Researcher: The target is the protein component of ribonuclease P: MLPAANRMRRSDEFARTFRRGTRRGTRRLVVHAATTDAGEPPRVGFVVSKAVGGAVVRNRVKRRLRAVLMHRVTDLLPGTLVVVRALPPSANATSAELERDVDGSLTSLGLRAKVVPAR

The starting binder is a nanobody: QVQLVESGGGMVQPGGSLRLSCAASGFTFSSSAMSWVRRAPGKGPEWVSYININSSVILYADSVKGRFTISRDNAKNTLYLQMNSLKPEDTALYYCARIGSTYSVSYYWGQGTQVTVSS

This is the structural model for those sequences.
Amino acid sequence: MLPAANRMRRSDEFARTFRRGTRRGTRRLVVHAATTDAGEPPRVGFVVSKAVGGAVVRNRVKRRLRAVLMHRVTDLLPGTLVVVRALPPSANATSAELERDVDGSLTSLGLRAKVVPAR
Amino acid sequence: QVQLVESGGGMVQPGGSLRLSCAASGFTFSSSAMSWVRRAPGKGPEWVSYININSSVILYADSVKGRFTISRDNAKNTLYLQMNSLKPEDTALYYCARIGSTYSVSYYWGQGTQVTVSS
Repeated sequence: MLPAANRMRRSDEFARTFRRGTRRGTRRLVVHAATTDAGEPPRVGFVVSKAVGGAVVRNRVKRRLRAVLMHRVTDLLPGTLVVVRALPPSANATSAELERDVDGSLTSLGLRAKVVPAR
Repeated sequence: QVQLVESGGGMVQPGGSLRLSCAASGFTFSSSAMSWVRRAPGKGPEWVSYININSSVILYADSVKGRFTISRDNAKNTLYLQMNSLKPEDTALYYCARIGSTYSVSYYWGQGTQVTVSS
């Protein structure tokens, strides 16, 4: 799953990301991003409120979002904080829809590598 | 506008050395943490090294520790990567990368400089 070094655990990191970060989203989710002053590994957190559904639904949404981010965390640079906030329409989303939403939001935030193709 | 121009790449035999430079303009270099990122043929981006604004925090990927040295000259707006004991696995397009400010979390990099290590 998501490596321990990349898991956001501290409430101050969540708070910093929400208060001082920028955000981009879809109707199903919002991606918040912020910087830190330290050269710490990128940290990713997830917020799935009770408005999304019951515990089974919320756990399923969170699990799917973790799987999406597990494959993206290596593209993030040290000093990056990311929180994915699930919105109620995510309850009925497929994994593919959530993946497109996350990728589109990260691209809009400028957090996907726009690398010139290898030659 | 943010500009990052990498240089110093080339062809070298295994065990050789190269020094990469990155000229920065269009932002306050001395207030930005910087990284080197590389992209090997057929692979995604790989973070290589990080340096904070005053060089008090320096990090390396495990694959380059002890062989590569990151440094910066804030008076010349230049980032460096000294690469020693080069291996064929170090063959890649090397980019210097800037993480955005507190108010604008976005990644910037230039066109990259090619490093080729082969006998």

How does it sit on the target?

Modeller: Every structure and outcome here is a computed prediction, not a measurement. Numbering runs sequentially along each chain, without an antibody scheme.

In CDR3, Tyr107 rests against target Leu76, Leu77 and Leu111, hydrogen-bonding to Thr80 and the backbones of Leu77 and Gly110. Binder Val105 covers the target strand from Ala33 to Thr35, along with Leu111. In CDR2, Tyr50 and Leu59 meet a target loop at Gly39. From the framework, Trp47 touches target Pro78, while Pro45, Tyr95 and Trp109 line target Ala113 to Val115.

Researcher: Where does the mutant with Ile53Ser and Ile99Gln land relative to the start?

Modeller: Above it in predicted binding, so it becomes the current lead. Ile53 has no stable partner, whereas Ser53 hydrogen-bonds to target Asp37 through both backbone and side chain. Position 99 trades contact with target Gly79 for packing against Leu77 and a bond to the Pro78 backbone. Binder Tyr50 and Asn52 also gain bonds to the backbones of target Gly39 and Asp37. Polar groups seem to suit these loops, though neither mutation can be credited alone.

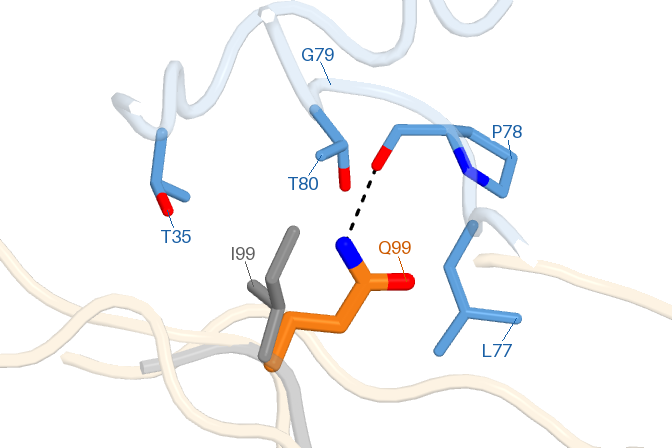
Ile99Gln, old side chain gray and new orange, with target Leu77, Pro78 and Gly79 in blue. Here and below, any dashes link polar atoms that lie close in one sampled model; the text follows the consensus of the predictions, so the two can differ.

Researcher: What happens to binding when the binder carries Gln99Trp and Val105Met?

Modeller: It probably deteriorates sharply, and no reliable pose emerges. In the current lead, Gln99 bonds to target Pro78, and Val105 fits among target Thr22, Ala33, Ala34, Leu109 and Leu111. Either larger replacement might crowd its site.

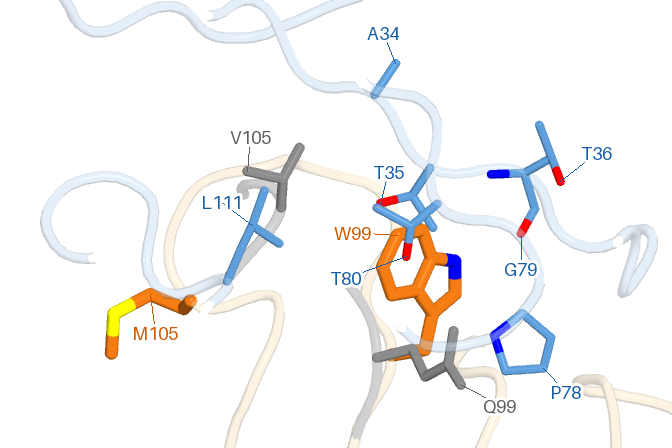
Gln99Trp and Val105Met overlaid on the earlier pose, near target Ala34, Pro78 and Leu111.

Researcher: Is binding preserved, improved or reduced following Val57Thr and Tyr107Asp?

Modeller: Greatly reduced, the prediction says, with the binder's placement uncertain. Val57 normally touches target Ala38. I suspect Asp107 more, since it replaces an aromatic ring with a charge among the target's leucines, but both could contribute.

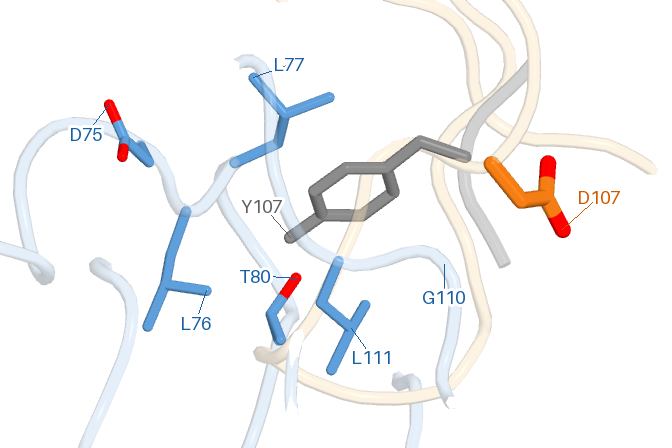
Tyr107Asp overlaid on the earlier pose, beside target Leu76, Leu77 and Leu111.

Researcher: Does the mutant with Leu59Ile and Ser106Gly gain or lose affinity?

Modeller: Neither; predicted affinity is conserved, and the current lead stays. Ile59 touches target Gly39 as leucine does. Gly106 gives up serine's hydrogen bond to the target Leu109 backbone, which suggests that bond is dispensable.

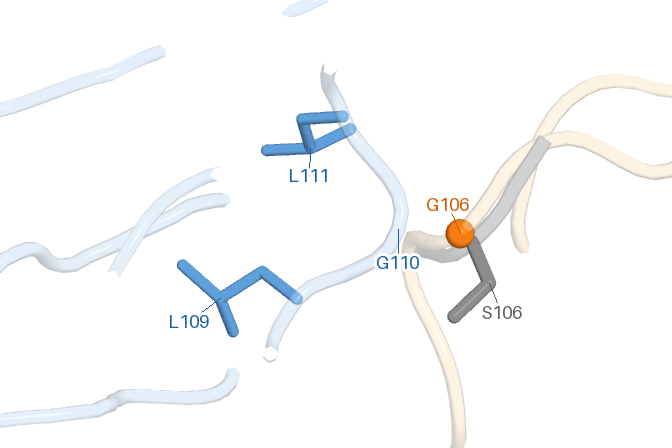
Ser106Gly beside target Leu109, Gly110 and Leu111.

Researcher: True or false: Gly100Ile with Ser106Arg strengthens binding.

Modeller: False; modelled binding is essentially unchanged, so the pair is not kept. The Ile100 backbone bonds to target Thr35, which glycine only grazes. Arg106 bonds to the backbone of target Ser108 instead of Leu109 and lies against Gly110. Meanwhile, binder Val105 loses target Thr22, so gains and losses may cancel.

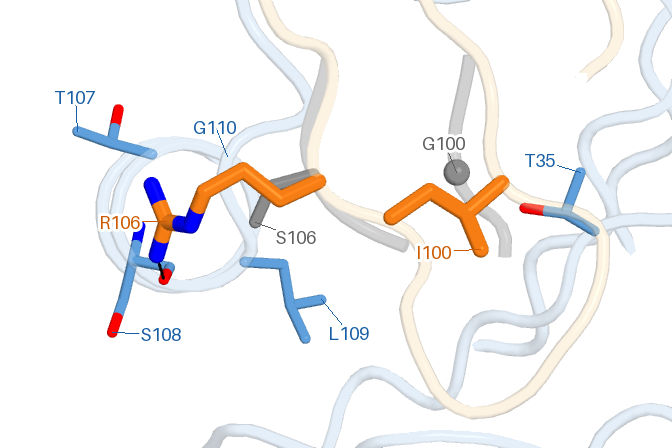
Gly100Ile and Ser106Arg with target Thr35, Ser108 and Gly110.

Researcher: Where does Ser53Arg with Tyr107Ser land relative to the current lead?

Modeller: Far below it in the predictions, without a trustworthy pose. Serine is probably too small to span the target leucines as Tyr107 does. Arginine might seem suited to target Asp37, but may be too long to reproduce Ser53's bonds.

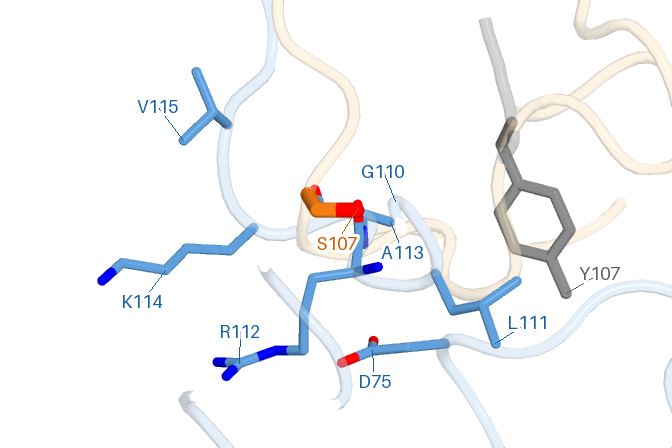
Tyr107Ser overlaid on the earlier pose, near target Asp75, Gly110 and Leu111.

Researcher: What happens to binding with Tyr50Gly and Ser53Asp?

Modeller: It is expected to fall steeply, and the binder cannot be placed with confidence. Glycine removes the ring lying against target Gly39 and Pro78, while Asp53 would put a negative charge next to target Asp37. Either could dislodge CDR2.

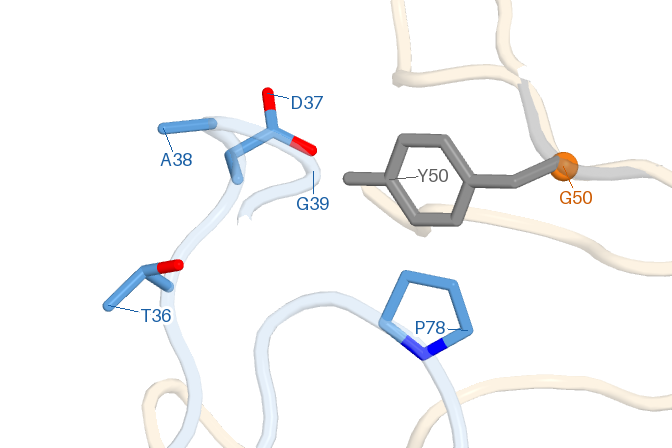
Tyr50Gly overlaid on the earlier pose, near target Asp37, Gly39 and Pro78.

Researcher: Is binding preserved, improved or reduced following Val105Leu and Tyr107Trp?

Modeller: Heavily reduced in the model, with no dependable new contacts to inspect. Both original residues touch target Leu111, so enlarging them together may overfill that patch. Tryptophan also lacks tyrosine's hydrogen-bonding hydroxyl. Hydrophobicity alone appears insufficient.

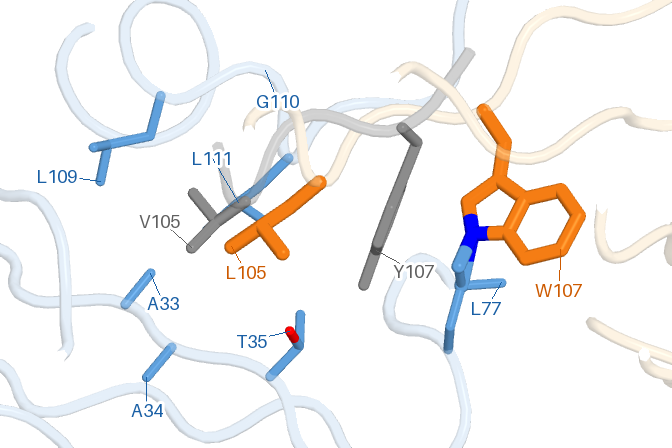
Val105Leu and Tyr107Trp with target Ala33, Leu77 and Leu111.

Researcher: Explain whether Asn52Lys with Thr102Glu gains or loses affinity.

Modeller: Neither; computed affinity holds, and the current lead stays. Lys52 still touches target Asp37 but loses asparagine's bond to its backbone, and binder Tyr50 and Ser53 lose their bonds to that loop. Glu102, like threonine, only brushes the target. The contacts don't explain why these losses are tolerated.

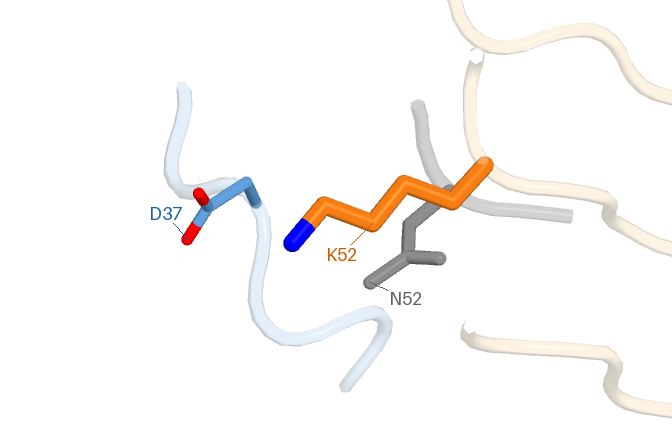
Asn52Lys beside target Asp37.

Researcher: True or false: Ser106Arg alone strengthens binding.

Modeller: True, predicted binding improves, and this becomes the current lead. Serine's bond to the target Leu109 backbone gives way to one with the Ser108 backbone, plus packing against Gly110. A target helix ends here, and its exposed carbonyls plausibly suit a long, positive side chain. This also suggests that Gly100Ile offsets the benefit in the earlier pair.

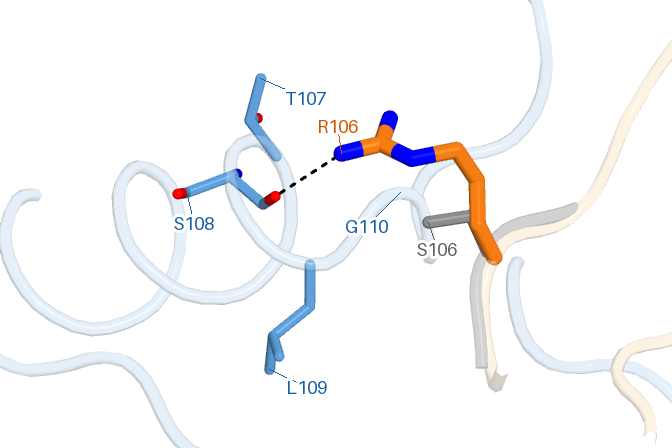
Ser106Arg beside target Ser108, Leu109 and Gly110.

Researcher: Where does the mutant with Thr102Gly and Tyr103Ser land?

Modeller: Above the current lead in modelled binding, so both mutations are carried forward. Neither old residue holds a lasting contact. Now Ser103 forms a backbone-to-backbone hydrogen bond with target Arg20, and Gly102 skims the surface, although binder Trp109 stops packing against target Lys114. Smaller residues may let the CDR3 backbone approach, but their separate effects are unknown.

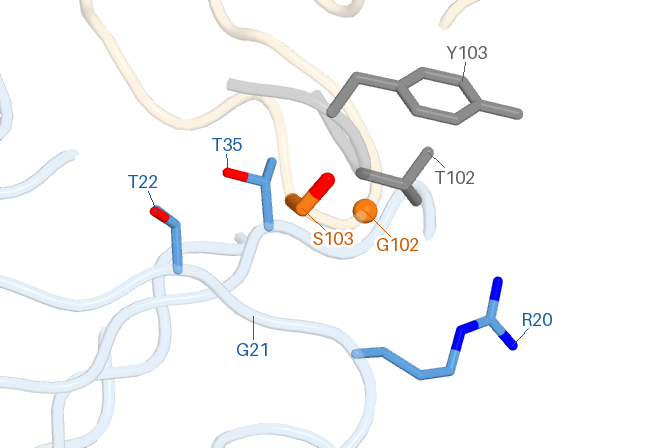
Thr102Gly and Tyr103Ser near target Arg20 and Thr35, with the old binder overlaid on the new pose.

Researcher: What happens when the binder carries Asn52Arg and Ala97Phe?

Modeller: Predicted binding deteriorates badly. Arg52 keeps asparagine's contacts with target Asp37, and Phe97 presses against target Leu77 and Ala113, where alanine hardly reaches Leu77. However, binder Tyr50 and Ser53 each lose a hydrogen bond, and Val57 leaves target Ala38. The extra bulk may shift CDR2 away from that loop.

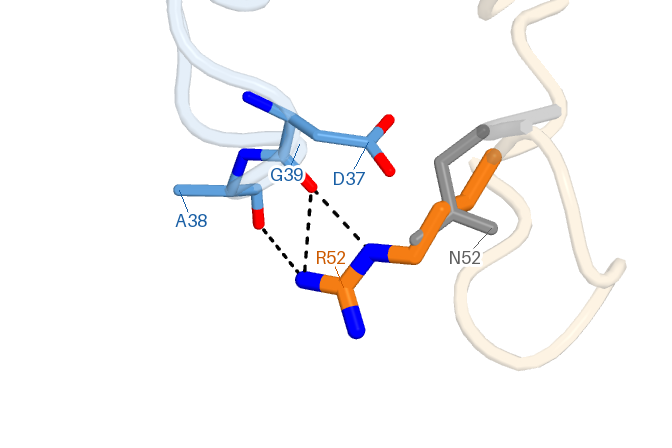
Asn52Arg beside target Asp37, Ala38 and Gly39.

Researcher: Is binding preserved, improved or reduced following Ser35Phe and Ser103Thr?

Modeller: Much reduced, by prediction. In CDR1, Phe35 leans on target Leu77 and Pro78, which serine scarcely touches, while Thr103 loses the bond to target Arg20. Binder Tyr50 leaves target Pro78 and switches its bond from Gly39 to Asp37, and binder Asn52 loses its own bond. Binder Gln99 and Val105 gain contact with target Thr35, apparently too little compensation.

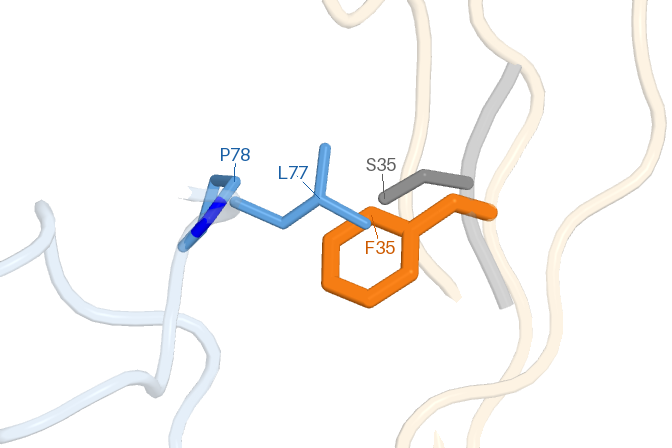
Ser35Phe beside target Leu77 and Pro78.

Researcher: Does Val105Tyr gain or lose affinity?

Modeller: It loses a great deal of predicted affinity. Tyrosine keeps target Ala33 and Ala34 and adds Thr35, but gives up Thr22, Leu109 and Leu111. Compact valine seems to bridge the strands and those leucines in a space that cannot take the ring.

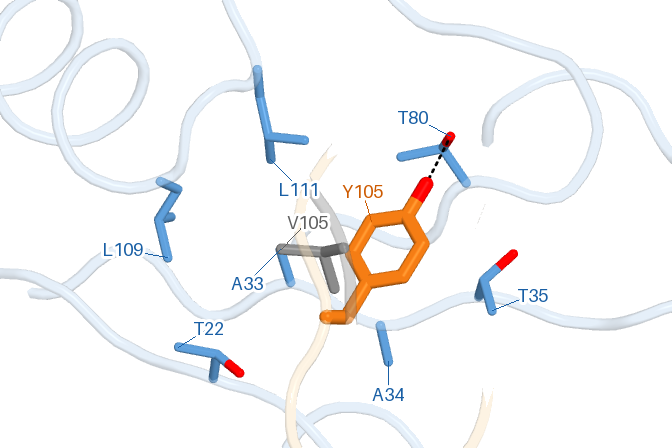
Val105Tyr with target Thr22, Ala33, Leu109 and Leu111.

Researcher: True or false: Ser35Ile strengthens binding.

Modeller: False; computed binding gets far weaker. Isoleucine makes firmer contact with target Leu77, and binder Trp109 regains target Lys114. But binder Tyr50 loses its bond to target Gly39, and binder Asn52 lets go of target Asp37. As with phenylalanine, bulk here appears to disturb CDR2.

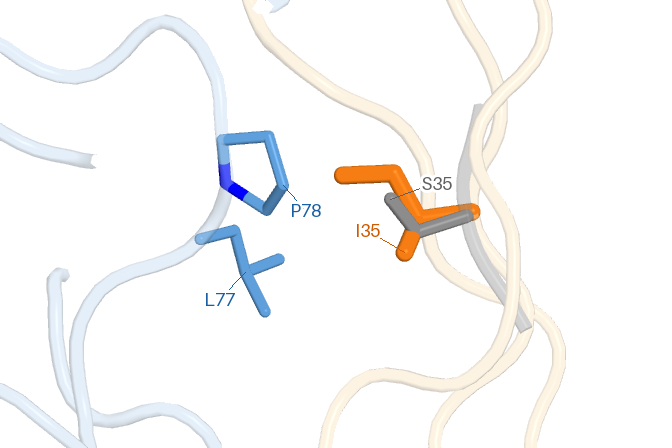
Ser35Ile beside target Leu77 and Pro78.

Researcher: Where does Tyr50Trp with Asn52Thr land?

Modeller: Below the current lead in predicted binding. Trp50 still covers target Gly39 and Pro78 but lacks tyrosine's hydrogen bond, and Thr52 hardly reaches target Asp37. Binder Ser53 and Val57 also lose their hold on that loop, which probably outweighs Trp109 regaining target Lys114.

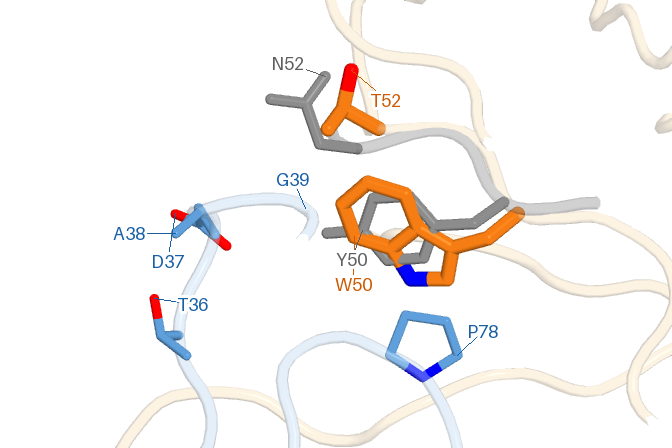
Tyr50Trp and Asn52Thr with target Asp37, Gly39 and Pro78.

Researcher: What happens to binding with Leu59Tyr?

Modeller: It is expected to deteriorate. Leucine touches target Gly39 and Pro78, whereas tyrosine keeps only Gly39. Binder Tyr50 and Asn52 lose their bonds to the target backbone, suggesting that the ring unsettles its neighbours.

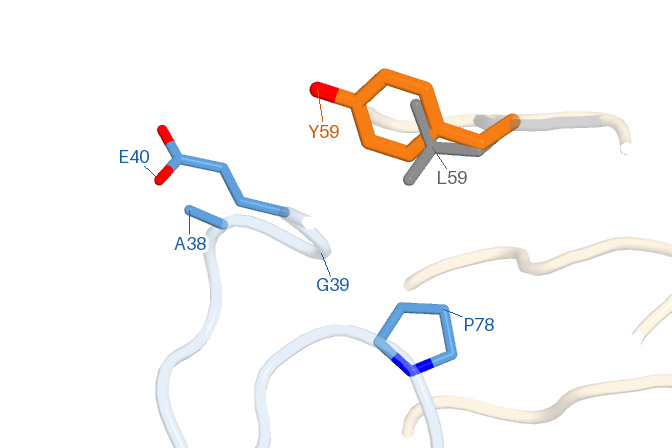
Leu59Tyr near target Gly39, Glu40 and Pro78.

Researcher: Which design ranks highest overall?

Modeller: The one carrying Ile53Ser, Ile99Gln, Thr102Gly, Tyr103Ser and Ser106Arg. It has a confidently modelled interface and is predicted to bind far better than the start: QVQLVESGGGMVQPGGSLRLSCAASGFTFSSSAMSWVRRAPGKGPEWVSYINSNSSVILYADSVKGRFTISRDNAKNTLYLQMNSLKPEDTALYYCARQGSGSSVRYYWGQGTQVTVSS

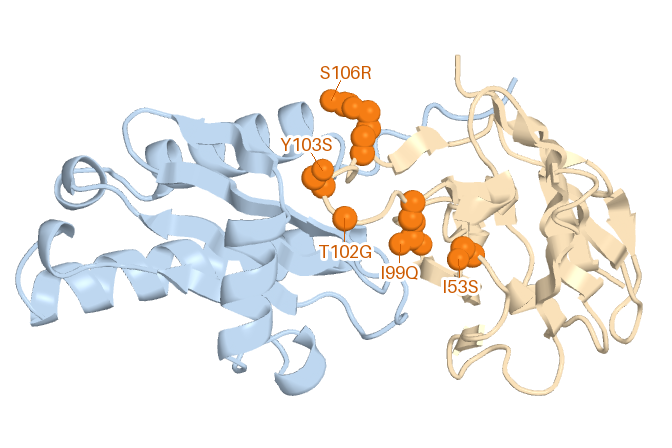
The final complex, target pale blue and binder pale orange, with side chains that differ from the start as orange spheres.

Researcher: What does this target want from a binder?

Modeller: The predictions favor a closely fitted CDR3 core, with compact Val105 between the target's strands and leucines, and Tyr107 supplying both a ring and hydrogen bonds. Around it, they favor side chains that bond to the target backbone, Gln99 and Arg106, and small residues at 102 and 103 near target Arg20.

In CDR2, they favor Tyr50 and short, polar Asn52 and Ser53 along target Asp37 to Gly39, although lysine at 52 is tolerated in one pairing. Position 59 suits an aliphatic residue, and framework Pro45, Trp47, Tyr95 and Trp109 add hydrophobic packing.

They argue against bulk at binder positions 35 and 105 and tyrosine at 59, and every pair that replaces Tyr107 fares poorly. Extra packing near target Leu77 is best avoided when it costs CDR2 its hydrogen bonds.